The target is a DUF2922 domain-containing protein from Ligilactobacillus salivarius.

Target sequence: MADKKITKVAVLTFKSDISKNGKATVRIPDVRDNLQAQEVKEVMSEIVAKNFFGGNIEPTGLVGAKVVQTDTQVLEITAE

Starting nanobody, numbered sequentially along the chain: QVQLQESGGGLVQPGGSLRLSCAASGRTGIGYRMGWFRQAPGKGREFVASIYWSDGETDYTDSVKGRFTISRDNAKNTMYLQMNNLKPEDTATYYCARALGLYRRPLEERFDHWGQGTQVTVSS

The two are predicted to dock like this:
């Protein structure tokens, strides 16, 4: 069986006046399993309140969040 | 703005016990991880223990397992480190710190707020 890798990234979307589409996304790698919406919302609120990522996004509000899980299975292909 | 204040340090004989407290002002939400680091003179800062605020999940460095217990009181926004069977090598300035809780592992660079430190001295 080929090796299997599971990775989880939280994708946080904010309102942002400096972005072309009025939205900016922050990606947080290596996130915990079973993140709850409330705990994610609290972190997003702190990011807005503190401007934690600075001038890169300048968030003014919350839009949404998702966790992207990537399940990678490497297939072993032997050359003849 | 979150401010962190350690207390409970002091001088203790080998084998003794101390309990450190870290009081947080401002928001310490359920999506955060709190931790203890320590730094002995002439050495780098090292991880001691951490606790995820929402579910109480803990991590410890190997040299303190079975001797130190991290805990929290959500109502008081306070984290504790119970240190038992103290050894001279535990002598250090102990810092409390906070990190975004979304991260799976409590790597030092993920901690973004730090206290001023409290001194723990273990000597004969």
């Amino acid at each position: 069986m080929a090796d299997k890798k599971i990775t989880k990234v939280a994708v946080l979307t904010f309102k942002s006046d400096i972005s072309k589409n009025g939205k900016a996304t922050v990606r947080i790698p290596d996130v915990r399993d079973n993140l709850q919406a409330q705990e994610v919302k609290e972190v997003m609120s702190e990011i807005v309140a503190k401007n934690f990522f600075g001038g890169n996004i300048e968030p003014t509000g919350l839009v949404g969040a998702k966790v992207v899980q990537t399940d990678t299975q490497v297939l072993e292909i032997t050359a003849e | 703005q979150v401010q962190l204040q350690e207390s409970g340090g002091g001088l203790v004989q080998p084998g003794g016990s101390l309990r450190l407290s870290c009081a947080a002002s401002g928001r310490t939400g359920i999506g955060y991880r709190m931790g203890w680091f320590r730094q002995a003179p002439g050495k780098g800062r090292e991880f001691v223990a951490s606790i995820y605020w929402s579910d109480g999940e803990t991590d410890y460095t190997d040299s303190v397992k079975g001797r130190f217990t991290i805990s929290r009181d959500n109502a008081k926004n306070t984290m504790y480190l119970q240190m038992n069977n103290l050894k001279p090598e535990d002598t250090a300035t102990y810092y409390c710190a906070r990190a975004l809780g979304l991260y799976r592992r409590p790597l030092e660079e993920r901690f973004d707020h730090w206290g001023q430190g409290t001194q723990v001295t273990v000597s004969s």

Every structure and every effect on binding described here is predicted by computation, not measured.

## Design 1: positions 54 and 102

Ser54→Pro/Leu102→Pro is predicted to impair binding, and the starting nanobody remains the parent. No reliable complex emerges. In the parent, CDR2's Ser54 only grazes target Glu39, whereas CDR3's Leu102 nestles against target Ile28, Leu35, Val40 and Val43 and hydrogen-bonds, backbone to backbone, with target Arg32. Proline has less reach and no amide hydrogen, so position 102 is the likelier problem, though either proline could distort its loop.

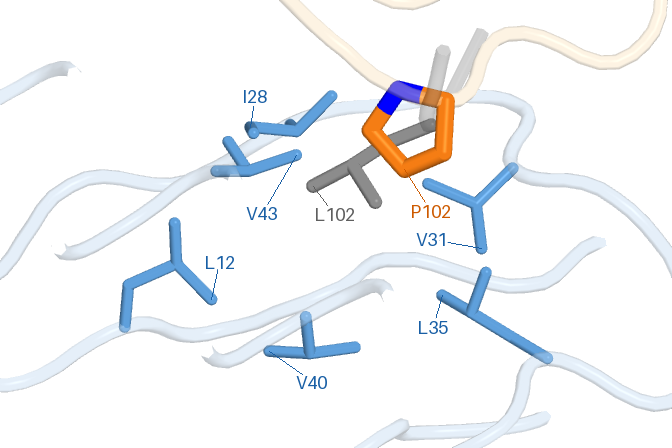
Leu102→Pro near target Ile28, Leu35, Val40 and Val43, with the old side chain gray, the new one orange and target residues blue. In every panel, a dashed line is a polar contact in that particular model; the text goes by what most predictions agree on, which may be fewer bonds.

## Design 2: positions 54 and 112

Ser54→Tyr/Asp112→His gives a better predicted binder, which becomes the parent. Tyr54 lies against Gln38, Glu39 and Glu42 on the target helix, covering surface that serine could hardly reach. In CDR3, His112 touches target Phe52 as aspartate did, but without a full negative charge beside the ring. Binder Ile30 gives up its helix contacts, while Leu100 gains target Ile47 and Phe53. Either mutation could be responsible.

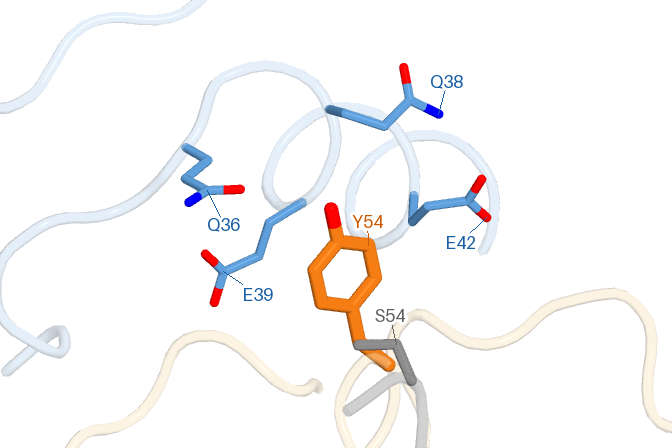
Ser54→Tyr beside target Gln38, Glu39 and Glu42, with the old binder superposed on the new pose.

## Design 3: positions 29 and 102

With Gly29→Lys/Leu102→Trp, predicted affinity is lower, and the pair is dropped. Gly29 in CDR1 brushed target Glu46, but lysine finds no lasting partner. Trp102 keeps the backbone bond and most of leucine's hydrophobic neighbours, losing target Val31, while Tyr54 slips off target Glu42. The indole may be too bulky, or the loop may need its glycine.

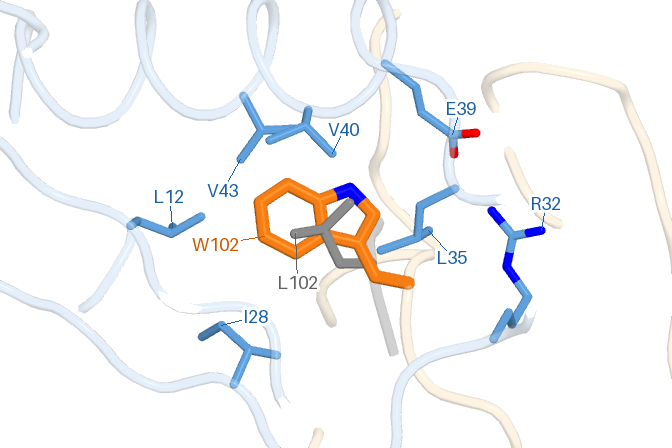
Leu102→Trp among target Leu12, Ile28, Leu35, Val40 and Val43.

## Design 4: positions 104 and 110

Arg104→Lys/Arg110→Tyr is superior by the score and is carried forward. Both CDR3 arginines formed salt bridges to target Asp30, as Arg105 also does in the starting complex. Lys104 gives up its bridge but retains the backbone hydrogen bond, and Tyr110 hydrogen-bonds to the same aspartate. Plausibly, one carboxylate does not need so many cations, and thinning them eases crowding.

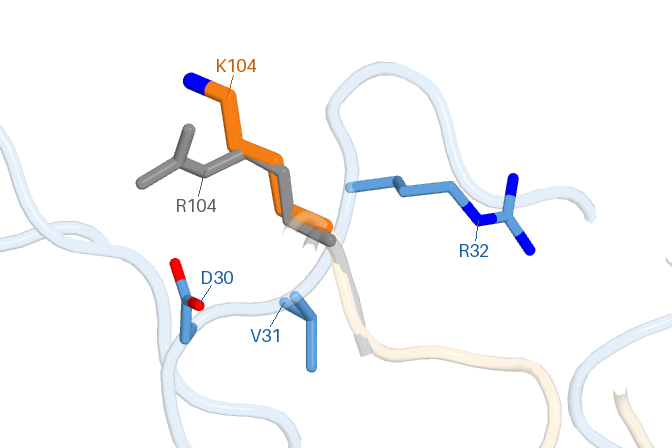
Arg104→Lys alongside target Asp30, Val31 and Arg32.

## Design 5: positions 28 and 103

Thr28→Lys/Tyr103→Val is a much poorer predicted binder, so design 4 stays the parent. The model cannot place it confidently on the target. Thr28 in CDR1 had no stable contact, whereas Tyr103 in CDR3 rested on target Ile28. I suspect the lost ring, since a short, branched valine would cover less of that strand.

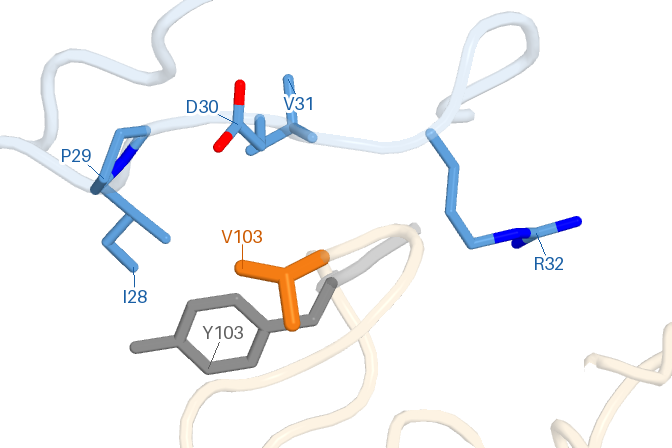
Tyr103→Val beside the target segment from Ile28 to Arg32.

## Design 6: positions 33 and 104

Predicted affinity falls sharply with Arg33→Asp/Lys104→Asp, and neither is kept. In CDR1, Asp33 turns a like-charge encounter with target Arg32 into a salt bridge, which looks favorable. But Asp104, while preserving the backbone bond, brings negative charge next to target Asp30, and binder Arg105 loses its salt bridge there. That disruption may outweigh the new ion pair.

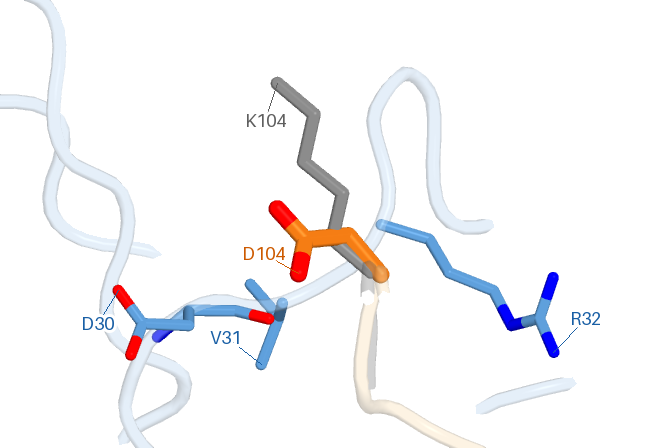
Lys104→Asp next to target Asp30, Val31 and Arg32.

## Design 7: positions 33 and 102

Arg33→Glu/Leu102→Ile is predicted to improve binding and becomes the parent. Glu33 makes no steady contact, but it removes a positive charge from the vicinity of target Arg32, which now pairs with binder Asp55. Ile102 keeps the backbone bond and trades target Val40 for Ile28, while Lys104 gains a salt bridge to target Asp33. Charge relief and a better aliphatic fit could both contribute.

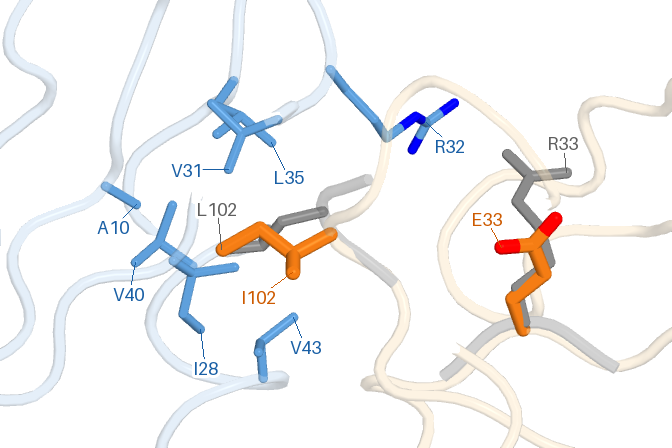
Leu102→Ile and Arg33→Glu, with target Ile28, Val31, Arg32, Leu35 and Val43.

## Design 8: positions 29 and 54

Gly29→Tyr/Tyr54→Val is inferior by the score and is set aside. The backbone hydrogen bond from Gly29 to target Glu46 disappears, and the new tyrosine offers no stable replacement. Val54 only skims target Arg32 and Glu39, vacating the helix surface that the ring covered. Binder Arg27 takes over from Arg98 in pairing with target Glu46, apparently without making up the difference.

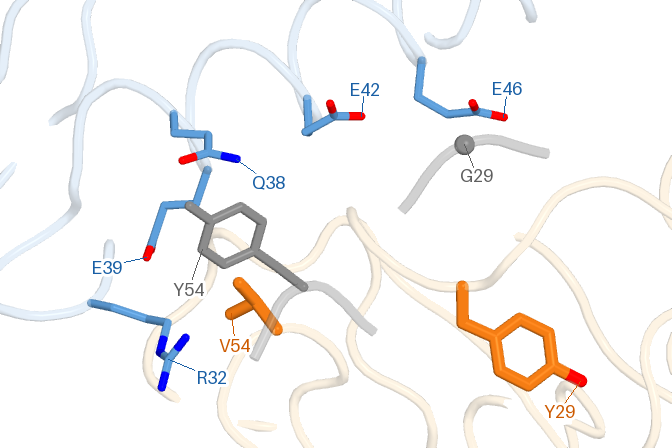
Tyr54→Val and Gly29→Tyr, with target Gln38, Glu39, Glu42 and Glu46.

## Design 9: positions 29 and 103

Gly29→Val/Tyr103→Arg yields a far poorer predicted binder, leaving design 7 as the parent. Val29 also forfeits the bond to target Glu46. Arg103 still touches target Ile28 and adds hydrogen bonds to target Pro29 and Arg32, but Tyr54 loses target Gln38 and Glu42. The local gains may come at the cost of how the neighbouring loops sit.

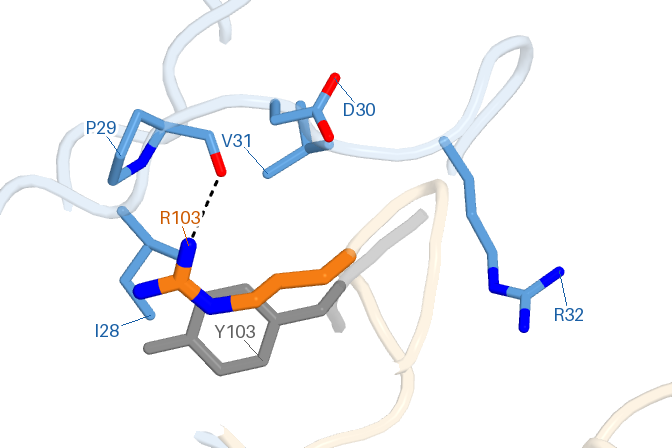
Tyr103→Arg against target Ile28, Pro29 and Arg32.

## Design 10: positions 31 and 102

Gly31→Arg/Ile102→Tyr is predicted to impair binding severely and is discarded. With no trustworthy pose, only the parent offers clues. CDR1's Gly31 sits just off target Glu42, Val43 and Glu46, perhaps leaving little room for arginine. Tyrosine at 102 would bring a rigid ring and a hydroxyl into an aliphatic patch.

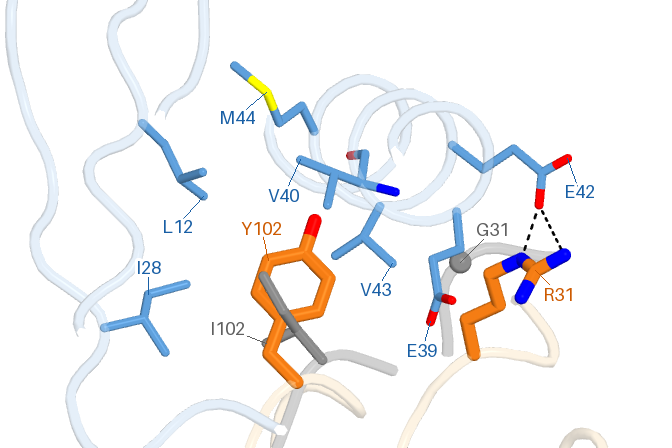
Ile102→Tyr and Gly31→Arg near target Ile28, Val40, Glu42 and Val43.

## Design 11: positions 54 and 100

For Tyr54→His/Leu100→Ile, predicted affinity is much lower, and the parent stands. His54 reaches only Glu39 on the target helix. Leu100 in CDR3 spanned target Val43, Glu46, Ile47, Phe52 and Phe53, but isoleucine retains just Val43 and Phe52. Branching closer to the backbone seems to fit this patch less well, although both sites lose coverage.

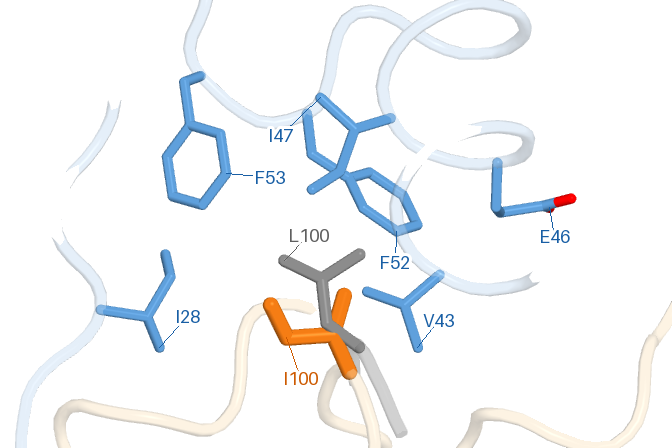
Leu100→Ile facing target Val43, Ile47, Phe52 and Phe53.

## Design 12: positions 54 and 100

Tyr54→Ser/Leu100→Tyr is far inferior by the score and is not retained. Ser54 hydrogen-bonds to target Arg32 and Glu39 but abandons Gln38 and Glu42. Tyr100 keeps most of leucine's partners, missing target Ile47. Both replacements at 100 lose that contact, suggesting that leucine's shape matters, but each comes with the loss of Tyr54.

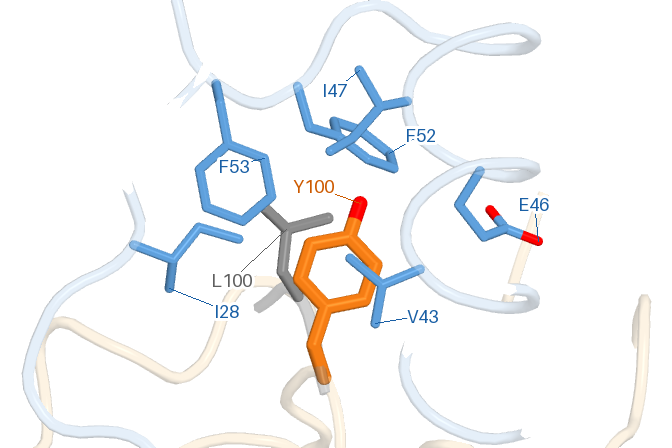
Leu100→Tyr facing target Val43, Glu46, Ile47, Phe52 and Phe53.

## Design 13: positions 102 and 105

Ile102→Leu/Arg105→Asp lowers predicted affinity, so neither mutation goes forward. Leucine loses target Val31 but otherwise sits much as isoleucine did. In CDR3, Asp105 replaces a salt bridge to target Asp30 with a like-charge approach, despite making a backbone hydrogen bond. Since leucine served in earlier parents, the charge reversal is the more probable cause.

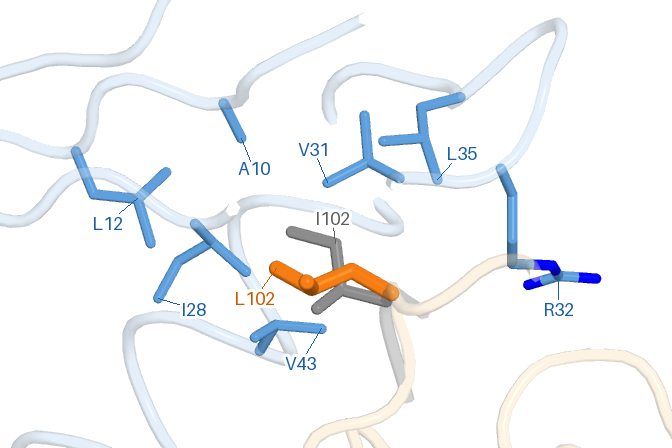
Ile102→Leu among target Ile28, Val31, Leu35 and Val43.

## Design 14: positions 98 and 110

Arg98→Asp/Tyr110→Trp leaves predicted affinity essentially unchanged, and design 7 remains the parent. Asp98 in CDR3 gives up arginine's salt bridge to target Glu46. Trp110 loses the hydrogen bond to target Asp30 and leans on target Pro29 instead. Either these polar contacts are worth little, or the new ring contact offsets their loss.

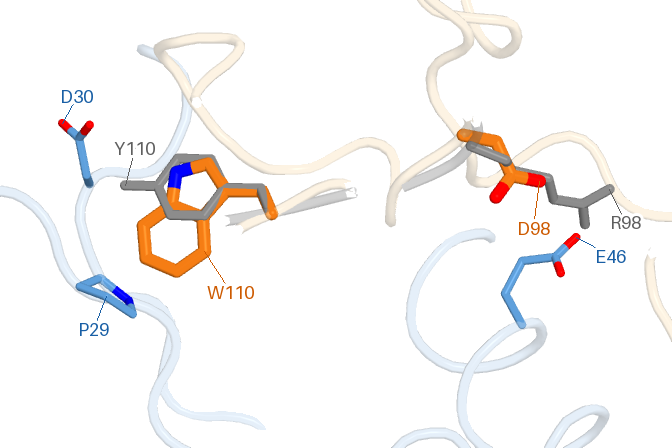
Tyr110→Trp and Arg98→Asp, with target Pro29, Asp30 and Glu46.

## Design 15: positions 32 and 110

Tyr32→Ala/Tyr110→Phe makes a poorer predicted binder and is rejected. CDR1's Tyr32 had only a glancing contact with target Glu46, and alanine has no steady one. Phe110 lacks the hydroxyl that bonded to target Asp30 and, unlike tryptophan, finds no alternative. Binder Asp55 also loses its bridge to target Arg32, so the cost may be spread across the interface.

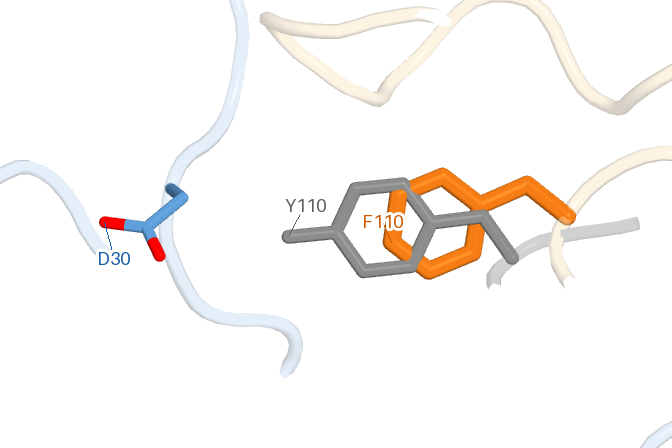
Tyr110→Phe near target Asp30.

## Design 16: positions 30 and 32

With Ile30→Asn/Tyr32→Lys, predicted affinity drops steeply, and the parent is unchanged. CDR1's Ile30 lay against target Glu42, which asparagine scarcely reaches. Lys32 stays at the fringe of target Glu46 without forming a salt bridge. These small changes hardly explain so large a drop, though losses at binder Tyr54 and Asp55 hint that CDR1 supports CDR2.

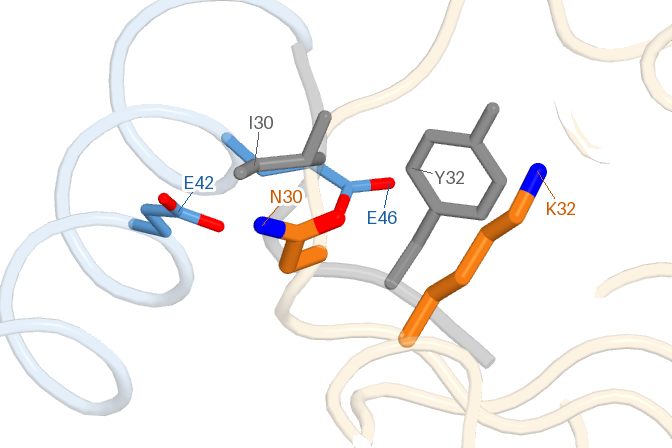
Ile30→Asn and Tyr32→Lys opposite target Glu42 and Glu46.

## Design 17: positions 101 and 110

Gly101→Ser/Tyr110→Arg is inferior by the score and goes no further. In CDR3, Ser101 adds a hydrogen bond to target Glu39, which glycine merely approached, and Arg110 restores its salt bridge to target Asp30. Meanwhile Tyr54 loses target Glu42. Serine may nudge the loops out of position, or arginine may bring back the charge crowding suspected earlier.

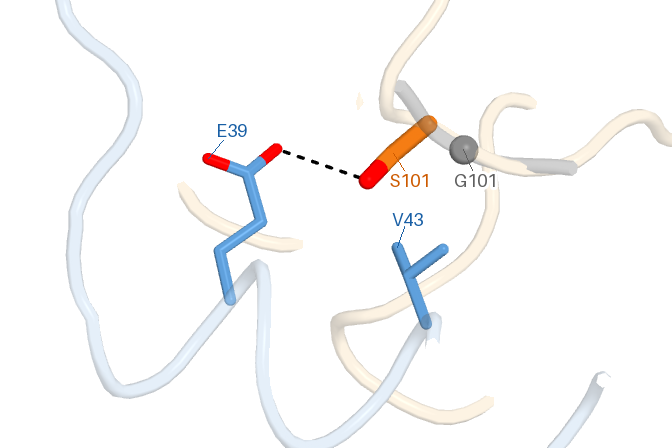
Gly101→Ser beside target Glu39 and Val43.

## Design 18: positions 52 and 107

Tyr52→Asp/Leu107→Phe is predicted to weaken binding greatly and is dropped. Its docking is too uncertain to interpret. In the parent, CDR2's Tyr52 lies against target Arg32, while CDR3's Leu107 is only marginally in contact with target Asp30. Aspartate might seem a natural partner for arginine, but it removes the aromatic surface and puts negative charge near target Glu39.

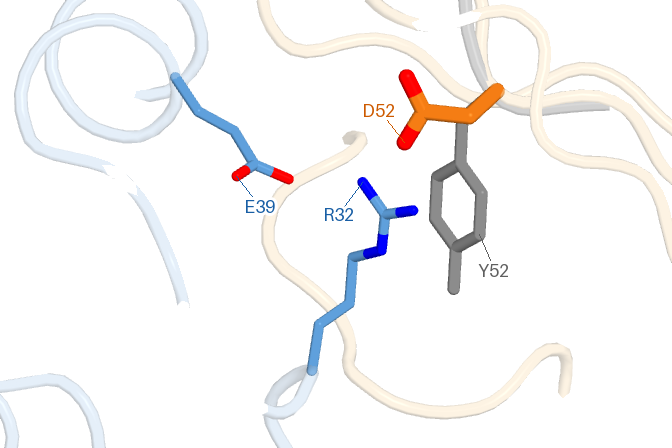
Tyr52→Asp near target Arg32 and Glu39, with the variant superposed on the parent's pose.

## Design 19: positions 52 and 102

Tyr52→Ala/Ile102→Pro is a far poorer predicted binder and is not adopted. Again no convincing complex forms. Alanine removes the ring from target Arg32, and proline probably disrupts both the backbone bond to that residue and the hydrophobic contacts beside it. Their separate costs cannot be distinguished.

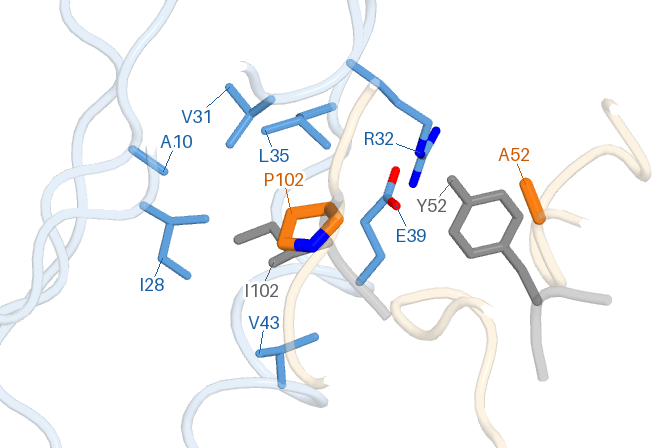
Ile102→Pro and Tyr52→Ala, with target Ile28, Arg32, Leu35, Glu39 and Val43.

## What the target wants

The best overall is design 7, carrying Arg33→Glu/Ser54→Tyr/Leu102→Ile/Arg104→Lys/Arg110→Tyr/Asp112→His. Its interface is confidently modelled, and its predicted affinity is far higher than the starting nanobody's.

Final sequence: QVQLQESGGGLVQPGGSLRLSCAASGRTGIGYEMGWFRQAPGKGREFVASIYWYDGETDYTDSVKGRFTISRDNAKNTMYLQMNNLKPEDTATYYCARALGIYKRPLEEYFHHWGQGTQVTVSS

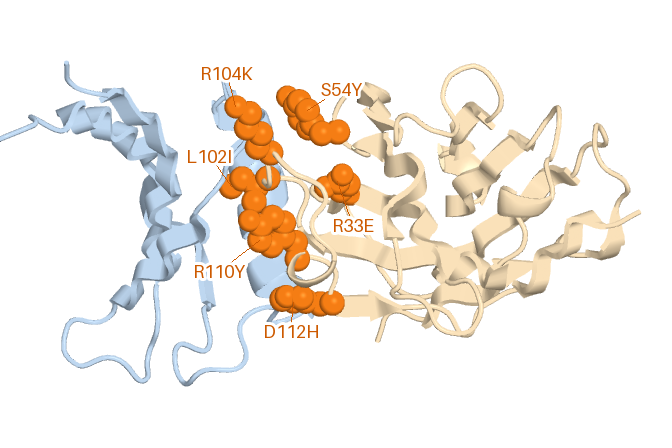
The final complex, with the target pale blue, the binder pale orange and side chains that differ from the start as orange spheres.

Because mutations always came in pairs, preferences at single positions are inferences. The predictions favor an aliphatic core in CDR3: leucine at 100 against target Val43, Ile47, Phe52 and Phe53, and isoleucine or leucine at 102 against target Ile28, Val31, Leu35 and Val43. The backbones of binder residues 102 and 104 should stay paired with target Arg32 and Asp30. Around this core, they favor tyrosines at 52, 54 and 103, covering target Arg32, the Gln38 to Glu42 helix face and Ile28 respectively, with histidine at 112 beside target Phe52.

Near target Asp30, the favored arrangement is lysine at 104, arginine at 105 and tyrosine, or perhaps tryptophan, at 110. Near target Arg32, it is glutamate rather than arginine at binder position 33. The predictions argue against proline or aromatics at 102, acids at 104 or 105, smaller residues at 54, and replacing the binder's Ile30, Tyr32 or glycines at 29, 31 and 101. An added hydrogen bond or salt bridge seldom appears to repay lost packing.